# Designing a minibinder against shikimate kinase

The target is shikimate kinase, an enzyme of aromatic amino acid biosynthesis, from unclassified Eubacteriales. Its site includes a largely helical stretch around residues 43–57, a loop around 115–123 and the helix that follows.

Target sequence: MKIALIGFMGSGKTTISKGLSNKMGYTFLDMDSIIETEMKLSVTQIFESYGEIGFRDIETKTLKNSINQDNIVIATGGGIVKKEENRKLLKDACISIYLKATEEQIYKNTENDTTRPLLNVPNKMEVIEKMMSERRPLYEKTADIVIDVTNRCVDDIVNEILEILNKRRI

The starting binder has 67 residues and two helices: QEEEEEEEEESAAAFRAKMKRFKEMNKELRRLVRKAKSGKASEKEVKELKELRKQLVDLAMRLSWPQ

Co-folded model of the target and the binder:
């Protein structure tokens, strides 16, 4: 199987993807880390040099290359769903899992993160609410499975995902 | 190919311009928030604060969050 986790930043995509891949014996792929390693630039630096258009094209190439592998768990970037081609690749090649969290949970999970300049603002909650309002429909229509992660530990979330995946195999 | 490179350059230049503007707006917003919290903001400055909050959210949306 090829499993992709989608969701907003602070939803736990990386941590849950690692836990899931470990339990399944699958290869863990972090797309933003792969992109940064291959480009030798941070995601912010890629945006500065290539813009959003260039970043989304790099993201599409990385996704296409990743789905050539089997038995993988992919942690995706929070904005991967903004490009239609990426949504189609996820739908066609992966079992896509939306890690759904409340805006309050996202705020809490990113409270100490100073690496995201767009969230380092006095009205951070307003920014989160607006971004989530635009992205949530894209996550919902891309996902095969929706998991509410609000106020839940990683082990419980991973076990729920495993149970659902086992039922789909049968 | 040349058209794709032009689109990427335009997208990158637009991103850098928006990020510069965002940083300037954020600095001004922080100043007005501090002034309002201290009770020293005028009615005009309170109105400016509310407008700037809306503009900053709109600009953040156009910048797109990479993760």
């Amino acid at each position: 199987m090829k499993i992709a986790l989608i969701g907003f930043m602070g939803s736990g995509k990386t941590t849950i993807s690692k836990g899931l891949s470990n339990k399944m014996g699958y290869t863990f792929l972090d797309m933003d880390s792969i992109i940064e390693t291959e480009m030798k630039l941070s995601v912010t630096q890629i945006f500065e040099s290539y813009g959003e258009i260039g970043f989304r094209d790099i993201e599409t190439k990385t996704l296409k290359n990743s789905i050539n592998q089997d038995n993988i768990v992919i942690a995706t970037g929070g904005g991967i769903v903004k490009k239609e081609e990426n949504r189609k690749l996820l739908k066609d090649a992966c079992i896509s899992i939306y890690l759904k969290a409340t805006e309050e949970q996202i705020y809490k999970n990113t409270e100490n993160d100073t690496t995201r300049p767009l969230l380092n603002v006095p009205n951070k909650m307003e920014v989160i609410e607006k971004m989530m309002s635009e992205r949530r429909p894209l996550y919902e229509k891309t996902a095969d499975i929706v998991i509410d992660v609000t106020n839940r530990c990683v082990d419980d979330i991973v076990n729920e995902i495993l149970e659902i995946l086992n039922k789909r195999r049968i | 190919q040349e058209e794709e490179e032009e689109e990427e350059e335009e997208s990158a230049a637009a991103f850098r311009a928006k990020m510069k503007r965002f940083k300037e707006m954020n600095k001004e917003l922080r100043r007005l928030v501090r002034k309002a919290k201290s009770g020293k903001a005028s009615e005009k400055e309170v109105k400016e604060l509310k407008e700037l909050r809306k503009q900053l959210v709109d600009l953040a949306m156009r910048l797109s969050w990479p993760q």

All structures and effects here come from computation, with none measured in the laboratory. Each step mutates the binder and is compared with the incumbent, the best design so far.

## 1. Glu7Gln

Glu7, in the first helix, grazes target Ile53. Does its charge matter?

Prediction: Binding is unchanged, and the incumbent stays. Gln7 makes the same faint contact, so charge seems unimportant here.

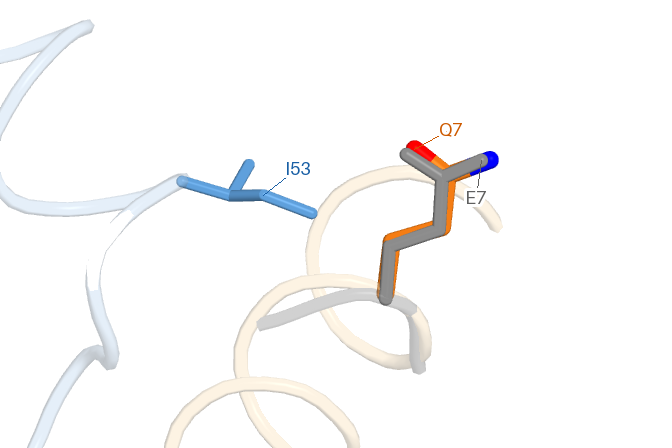
Glu7Gln beside target Ile53, with the old side chain gray, the new one orange and target residues blue. These views use one predicted model apiece and draw its polar contacts as dashes; the text counts only contacts that most of the models share.

## 2. Met19Arg

Met19, in the first helix, brushes target Pro117 and Leu118. What does arginine do there?

Prediction: The variant ranks far worse and has no reliable placement on the target. A charge may be hard to accommodate beside these nonpolar residues.

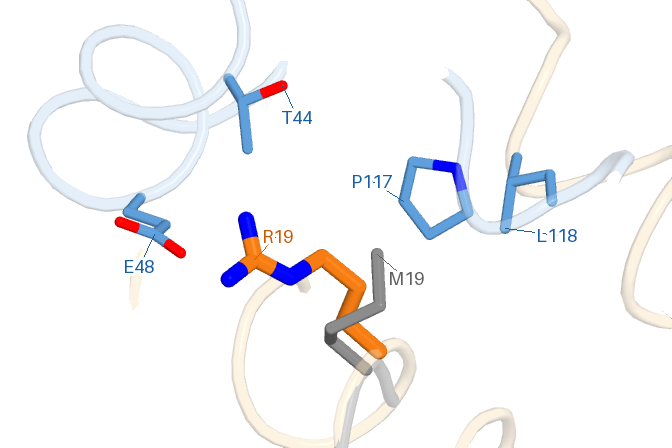
Met19Arg, overlaid on the earlier pose, near target Pro117 and Leu118.

## 3. Met19Ser + Val57His + Pro66Tyr

Met19 brushes target Pro117 and Leu118. In the second helix, Val57 meets target Glu126 and Lys130, and Pro66 meets target Val43 and Phe47. How do more polar replacements fare?

Prediction: Predicted binding is greatly reduced. The binding geometry is uncertain, so contacts cannot identify the cause.

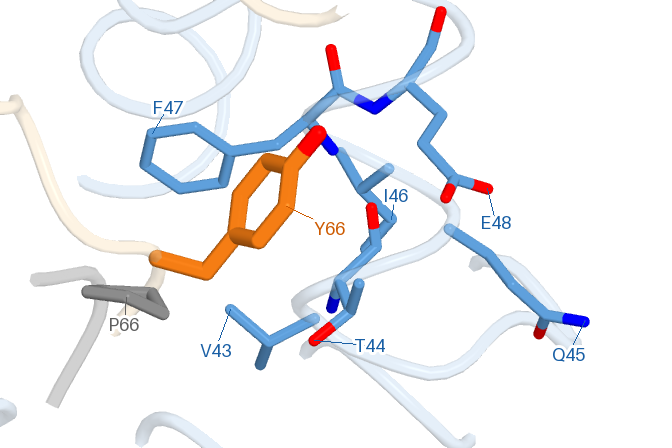
Pro66Tyr, overlaid on the earlier pose, near target Val43, Thr44 and Phe47.

## 4. Arg16His + Leu29His + Gln67Phe

Arg16 hydrogen-bonds to target Glu48's backbone, Leu29 rests against target Pro122, and terminal Gln67 hydrogen-bonds to target Asp32 and Arg116. What happens with rings at these positions?

Prediction: This is a large predicted loss, without a dependable pose. Disrupted hydrogen bonds may contribute, but no mutation can be singled out.

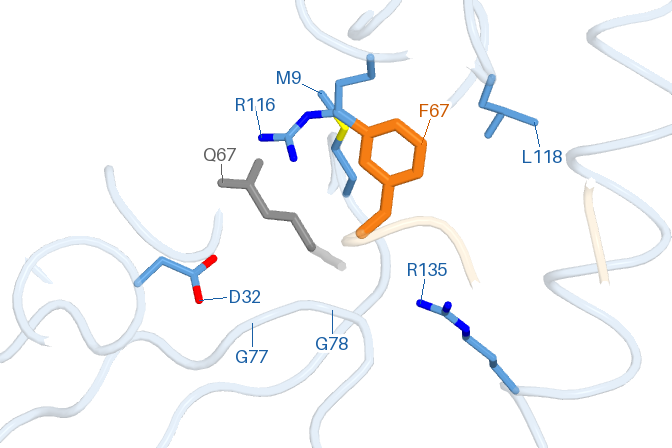
Gln67Phe near target Asp32, Arg116 and Leu118.

## 5. Met61Leu

Met61, in the second helix, lies against target Lys130, Met131 and Glu134. How does leucine compare?

Prediction: It ranks about the same and is not adopted. Leu61 keeps those partners, suggesting that either nonpolar chain serves.

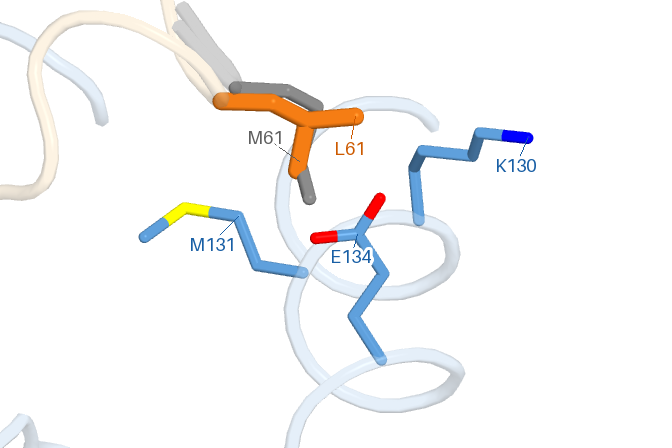
Met61Leu against target Lys130, Met131 and Glu134.

## 6. Glu8Lys + Leu29Val + Arg53Val

Glu8 touches target Gly54 near the like-charged Asp57, and Leu29 meets target Pro122. Arg53 forms a salt bridge with target Glu126 and a backbone hydrogen bond to target Asn123. What comes of rearranging the charges?

Prediction: The variant is predicted to bind far worse. Lys8 pairs with target Asp57 and Val29 keeps its contact, but Val53 loses both polar links, and binder Asn26 and Arg30 lose some packing against the loop. These losses may outweigh the new salt bridge.

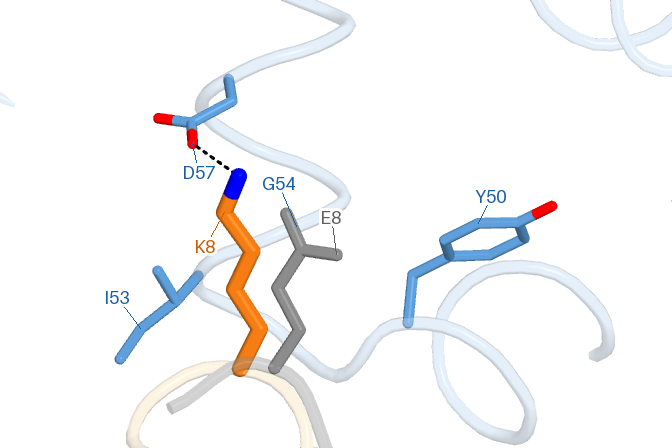
Glu8Lys near target Ile53, Gly54 and Asp57.

## 7. Ser64Leu + Trp65Tyr + Pro66Phe

Ser64 hydrogen-bonds to target Glu52 and Lys82. Trp65 covers target Pro117 and Leu118, and Pro66 meets target Val43 and Phe47. How does this rebuilt helix end perform?

Prediction: It ranks far worse. Leu64 now touches target Leu118, Tyr65 turns to target Lys82, and Phe66 meets target Phe47 and Glu52. This rearrangement, which removes serine's hydrogen bonds, may be responsible.

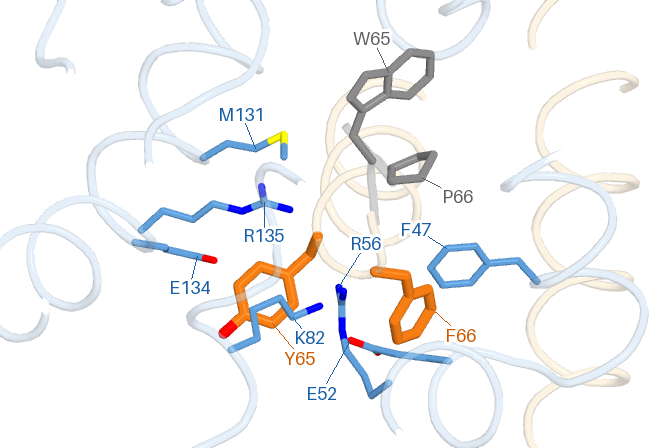
Trp65Tyr + Pro66Phe near target Phe47, Glu52 and Lys82, with the old binder overlaid on the new pose.

## 8. Pro66Phe

Pro66 sits against target Val43 and Phe47. What does phenylalanine do alone?

Prediction: Predicted binding is improved, making this the incumbent. Phe66 contacts target Thr44, Phe47 and Pro117, while binder Met19, Ala60 and Ser64 gain packing. The ring probably fills this largely nonpolar patch better, and step 7's loss likely involves the accompanying mutations.

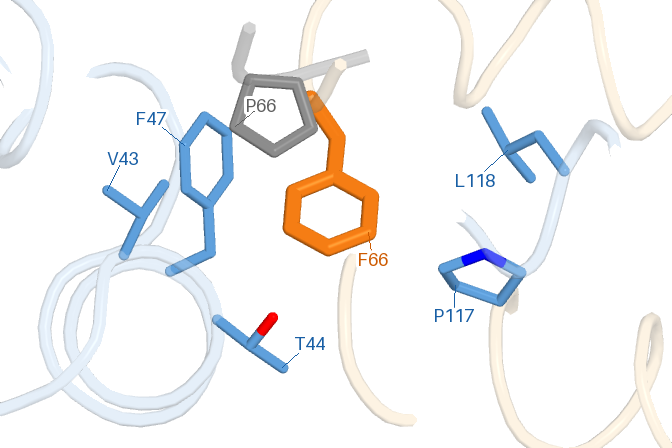
Pro66Phe among target Thr44, Phe47 and Pro117.

## 9. Arg30Phe

Arg30, in the first helix, hydrogen-bonds to target Asn120 and leans on target Pro122. What if it becomes aromatic?

Prediction: The ranking holds level, as does the incumbent. Phe30 lies along target Asn120, Val121 and Pro122, perhaps offsetting the lost hydrogen bonds with packing.

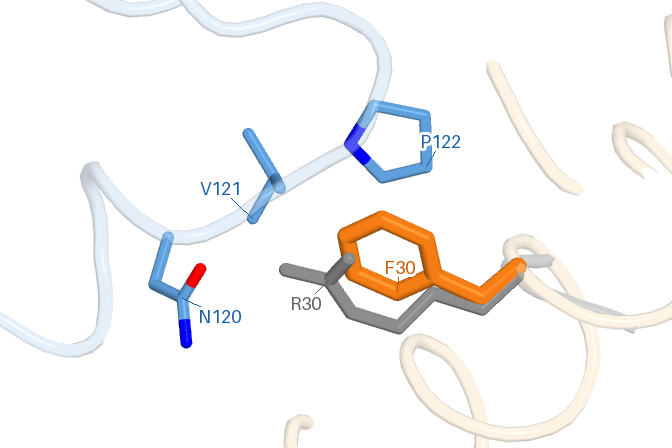
Arg30Phe beside target Asn120, Val121 and Pro122.

## 10. Glu8Ile + Leu29Gln + Trp65Gly

Glu8 lies by target Gly54 and Asp57, and Leu29 by target Pro122. In the incumbent, Trp65 contacts target residues including Gly79, Lys82, Glu134 and Arg135, and its backbone bonds to target Arg56. What is their combined effect?

Prediction: The variant ranks better, and all three mutations carry forward. Ile8 meets target Tyr50 and removes a like-charge pairing, while Gln29 adds a hydrogen bond to target Asn123. Gly65 keeps the backbone bond, and binder Ser64 bonds to target Lys82 again, possibly because there is more room. Credit cannot be divided among them.

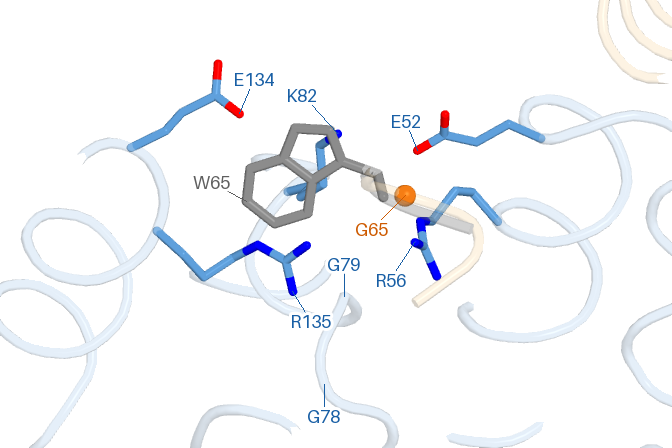
Trp65Gly near target Arg56, Lys82, Glu134 and Arg135.

## 11. Glu5Gly + Ile8Pro + Leu56Ile

Glu5 has no lasting partner, Ile8 touches target Tyr50, and Leu56 touches target Val121. How does the binder respond?

Prediction: Predicted binding is unchanged, so none is kept. Gly5 remains free, and Pro8 and Ile56 only skim the target, suggesting that close packing at those positions is not essential.

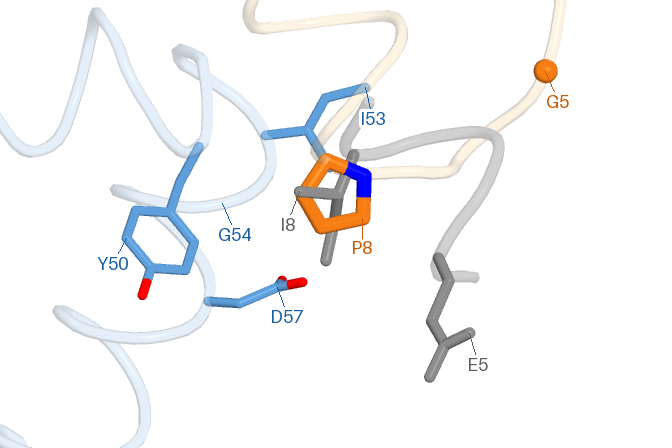
Glu5Gly + Ile8Pro near target Tyr50, Ile53 and Gly54.

## 12. Asn26Lys

Asn26, in the first helix, hydrogen-bonds to target Asn120's backbone and touches target Val121. What does a longer, charged chain do?

Prediction: It is predicted to bind worse. Lys26 still touches target Val121 but bonds to target Pro117's backbone instead. The short amide probably fits this loop better.

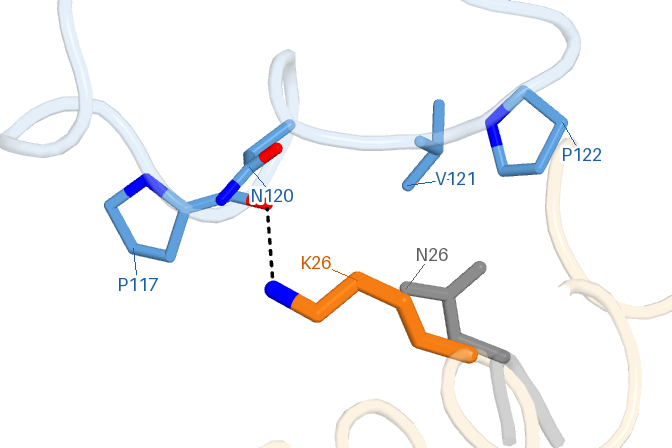
Asn26Lys beside target Pro117, Asn120 and Val121.

## 13. Glu2Pro

Glu2, at the start of the first helix, makes no persistent target contact. Does proline alter anything?

Prediction: The variant ranks level and is set aside. Pro2 also stays off the target, and first helical turns generally tolerate proline.

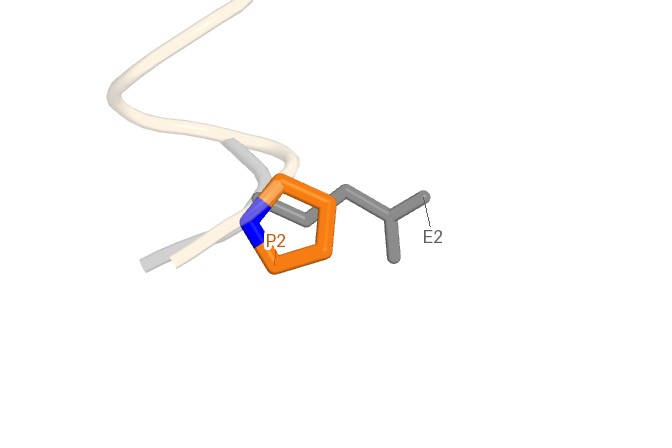
Glu2Pro, with no target residue close enough to show.

## 14. Asp58Glu

Asp58, in the second helix, has no regular target partner. Does extra length matter?

Prediction: There is no predicted gain or loss, and the incumbent remains. Glu58 finds no partner either, although binder Phe66 picks up target Val43.

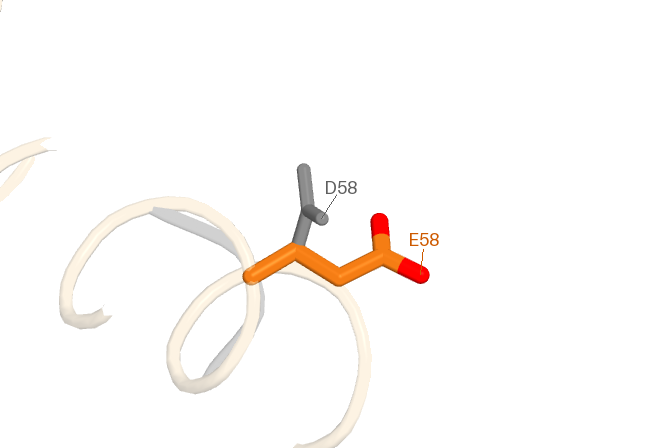
Asp58Glu, with no target residue nearby.

## 15. Leu56Ala + Leu63Met + Phe66Leu

Leu56 meets target Val121, Leu63 meets target Leu118, and Phe66 meets target Thr44, Phe47 and Pro117. How do other nonpolar shapes compare?

Prediction: Together they rank worse. Met63 and Leu66 keep those partners, but Ala56 loses contact, binder Gln29 loses target Asn123, and binder Val33 loses target Pro122. A looser hold on the loop may explain the decline.

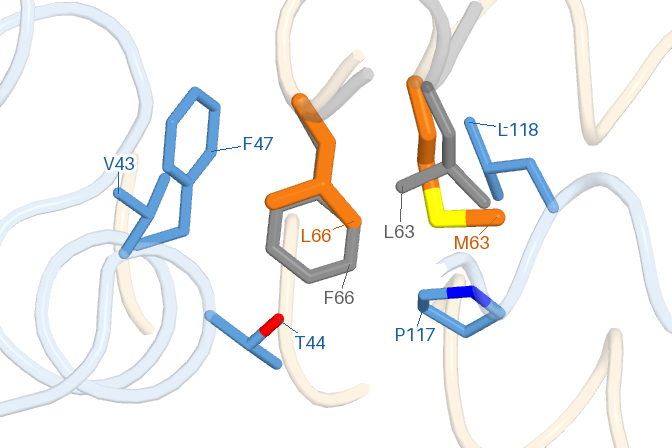
Leu63Met + Phe66Leu near target Phe47, Pro117 and Leu118.

## 16. Arg30Phe

Arg30 still bonds to target Asn120 and touches target Pro122. How does phenylalanine fare in the present incumbent?

Prediction: Predicted binding is again unchanged, and arginine stays. Phe30 covers target Asn120 through Pro122, apparently the same even trade as before.

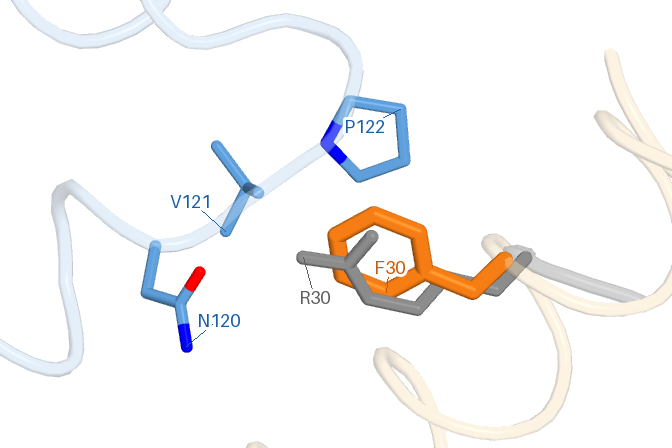
Arg30Phe along target Asn120, Val121 and Pro122.

## 17. Ser11Asn + Ala12Tyr + Phe66Leu

Ser11 hydrogen-bonds to the backbone of target Glu52 and Ile53, and Ala12 nestles against target Ser49 and Tyr50. Phe66 meets target Thr44, Phe47 and Pro117. What follows from resizing them?

Prediction: A large predicted loss results. Asn11 disengages, Tyr12 makes only glancing contact, and Leu66 misses target Pro117. Binder Glu7, Ile8 and Arg16 also lose interactions, so added bulk may push the first helix away, although no mutation is tested alone.

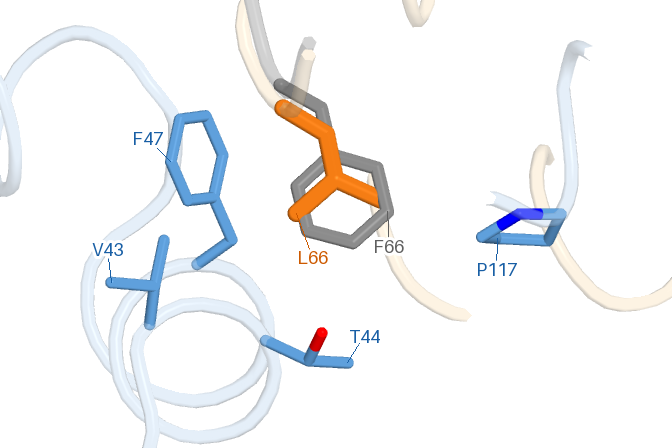
Phe66Leu near target Thr44, Phe47 and Pro117.

## 18. Glu4Asp

Glu4, early in the first helix, lies near the like-charged target Asp57. What does shortening it do?

Prediction: It ranks about the same and is not retained. Asp4 no longer stays near the target, suggesting that any repulsion is minor.

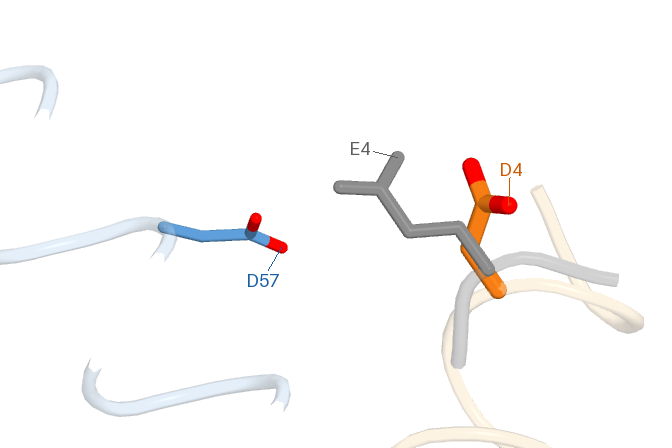
Glu4Asp and target Asp57.

## The resulting design

The best design comes from step 10 and carries Glu8Ile + Leu29Gln + Trp65Gly + Pro66Phe. It is predicted to bind far better than the start, with a confidently modelled interface.

Final sequence: QEEEEEEIEESAAAFRAKMKRFKEMNKEQRRLVRKAKSGKASEKEVKELKELRKQLVDLAMRLSGFQ

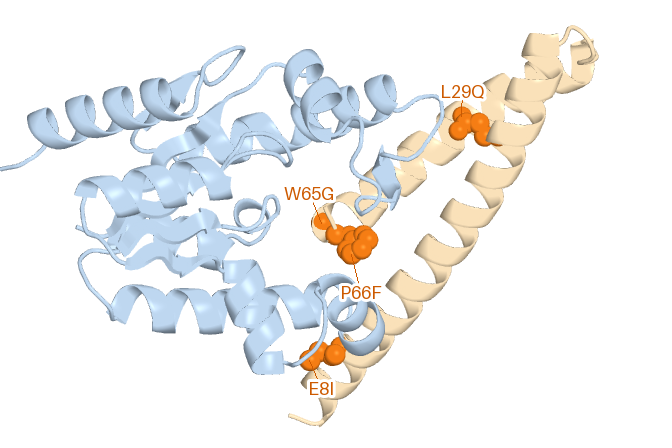
The final complex, with the target pale blue, the binder pale orange and side chains that differ from the start as orange spheres.

## What does this target want?

The predictions favor phenylalanine at binder position 66, against target Thr44, Phe47 and Pro117, the only gain traced to a single mutation. Ile8, Gln29 and Gly65 are favored as a set.

Along the target's loop, they favor nonpolar Met19 and the short amide of Asn26, while position 30 accepts arginine or phenylalanine. Position 61 takes methionine or leucine. Binder Phe15, Phe22 and Ala60 also supply packing, but are never varied.

Evidence from combined mutations supports keeping small Ser11 and Ala12, hydrogen-bonding Arg16 and Ser64, a sizable nonpolar chain at 56, and Arg53's salt bridge with target Glu126. The predictions argue against arginine at 19 and lysine at 26 and, less directly, against extra bulk at 11, 12 and 64. Single mutations at binder positions 2, 4, 7 and 58 offer no predicted benefit.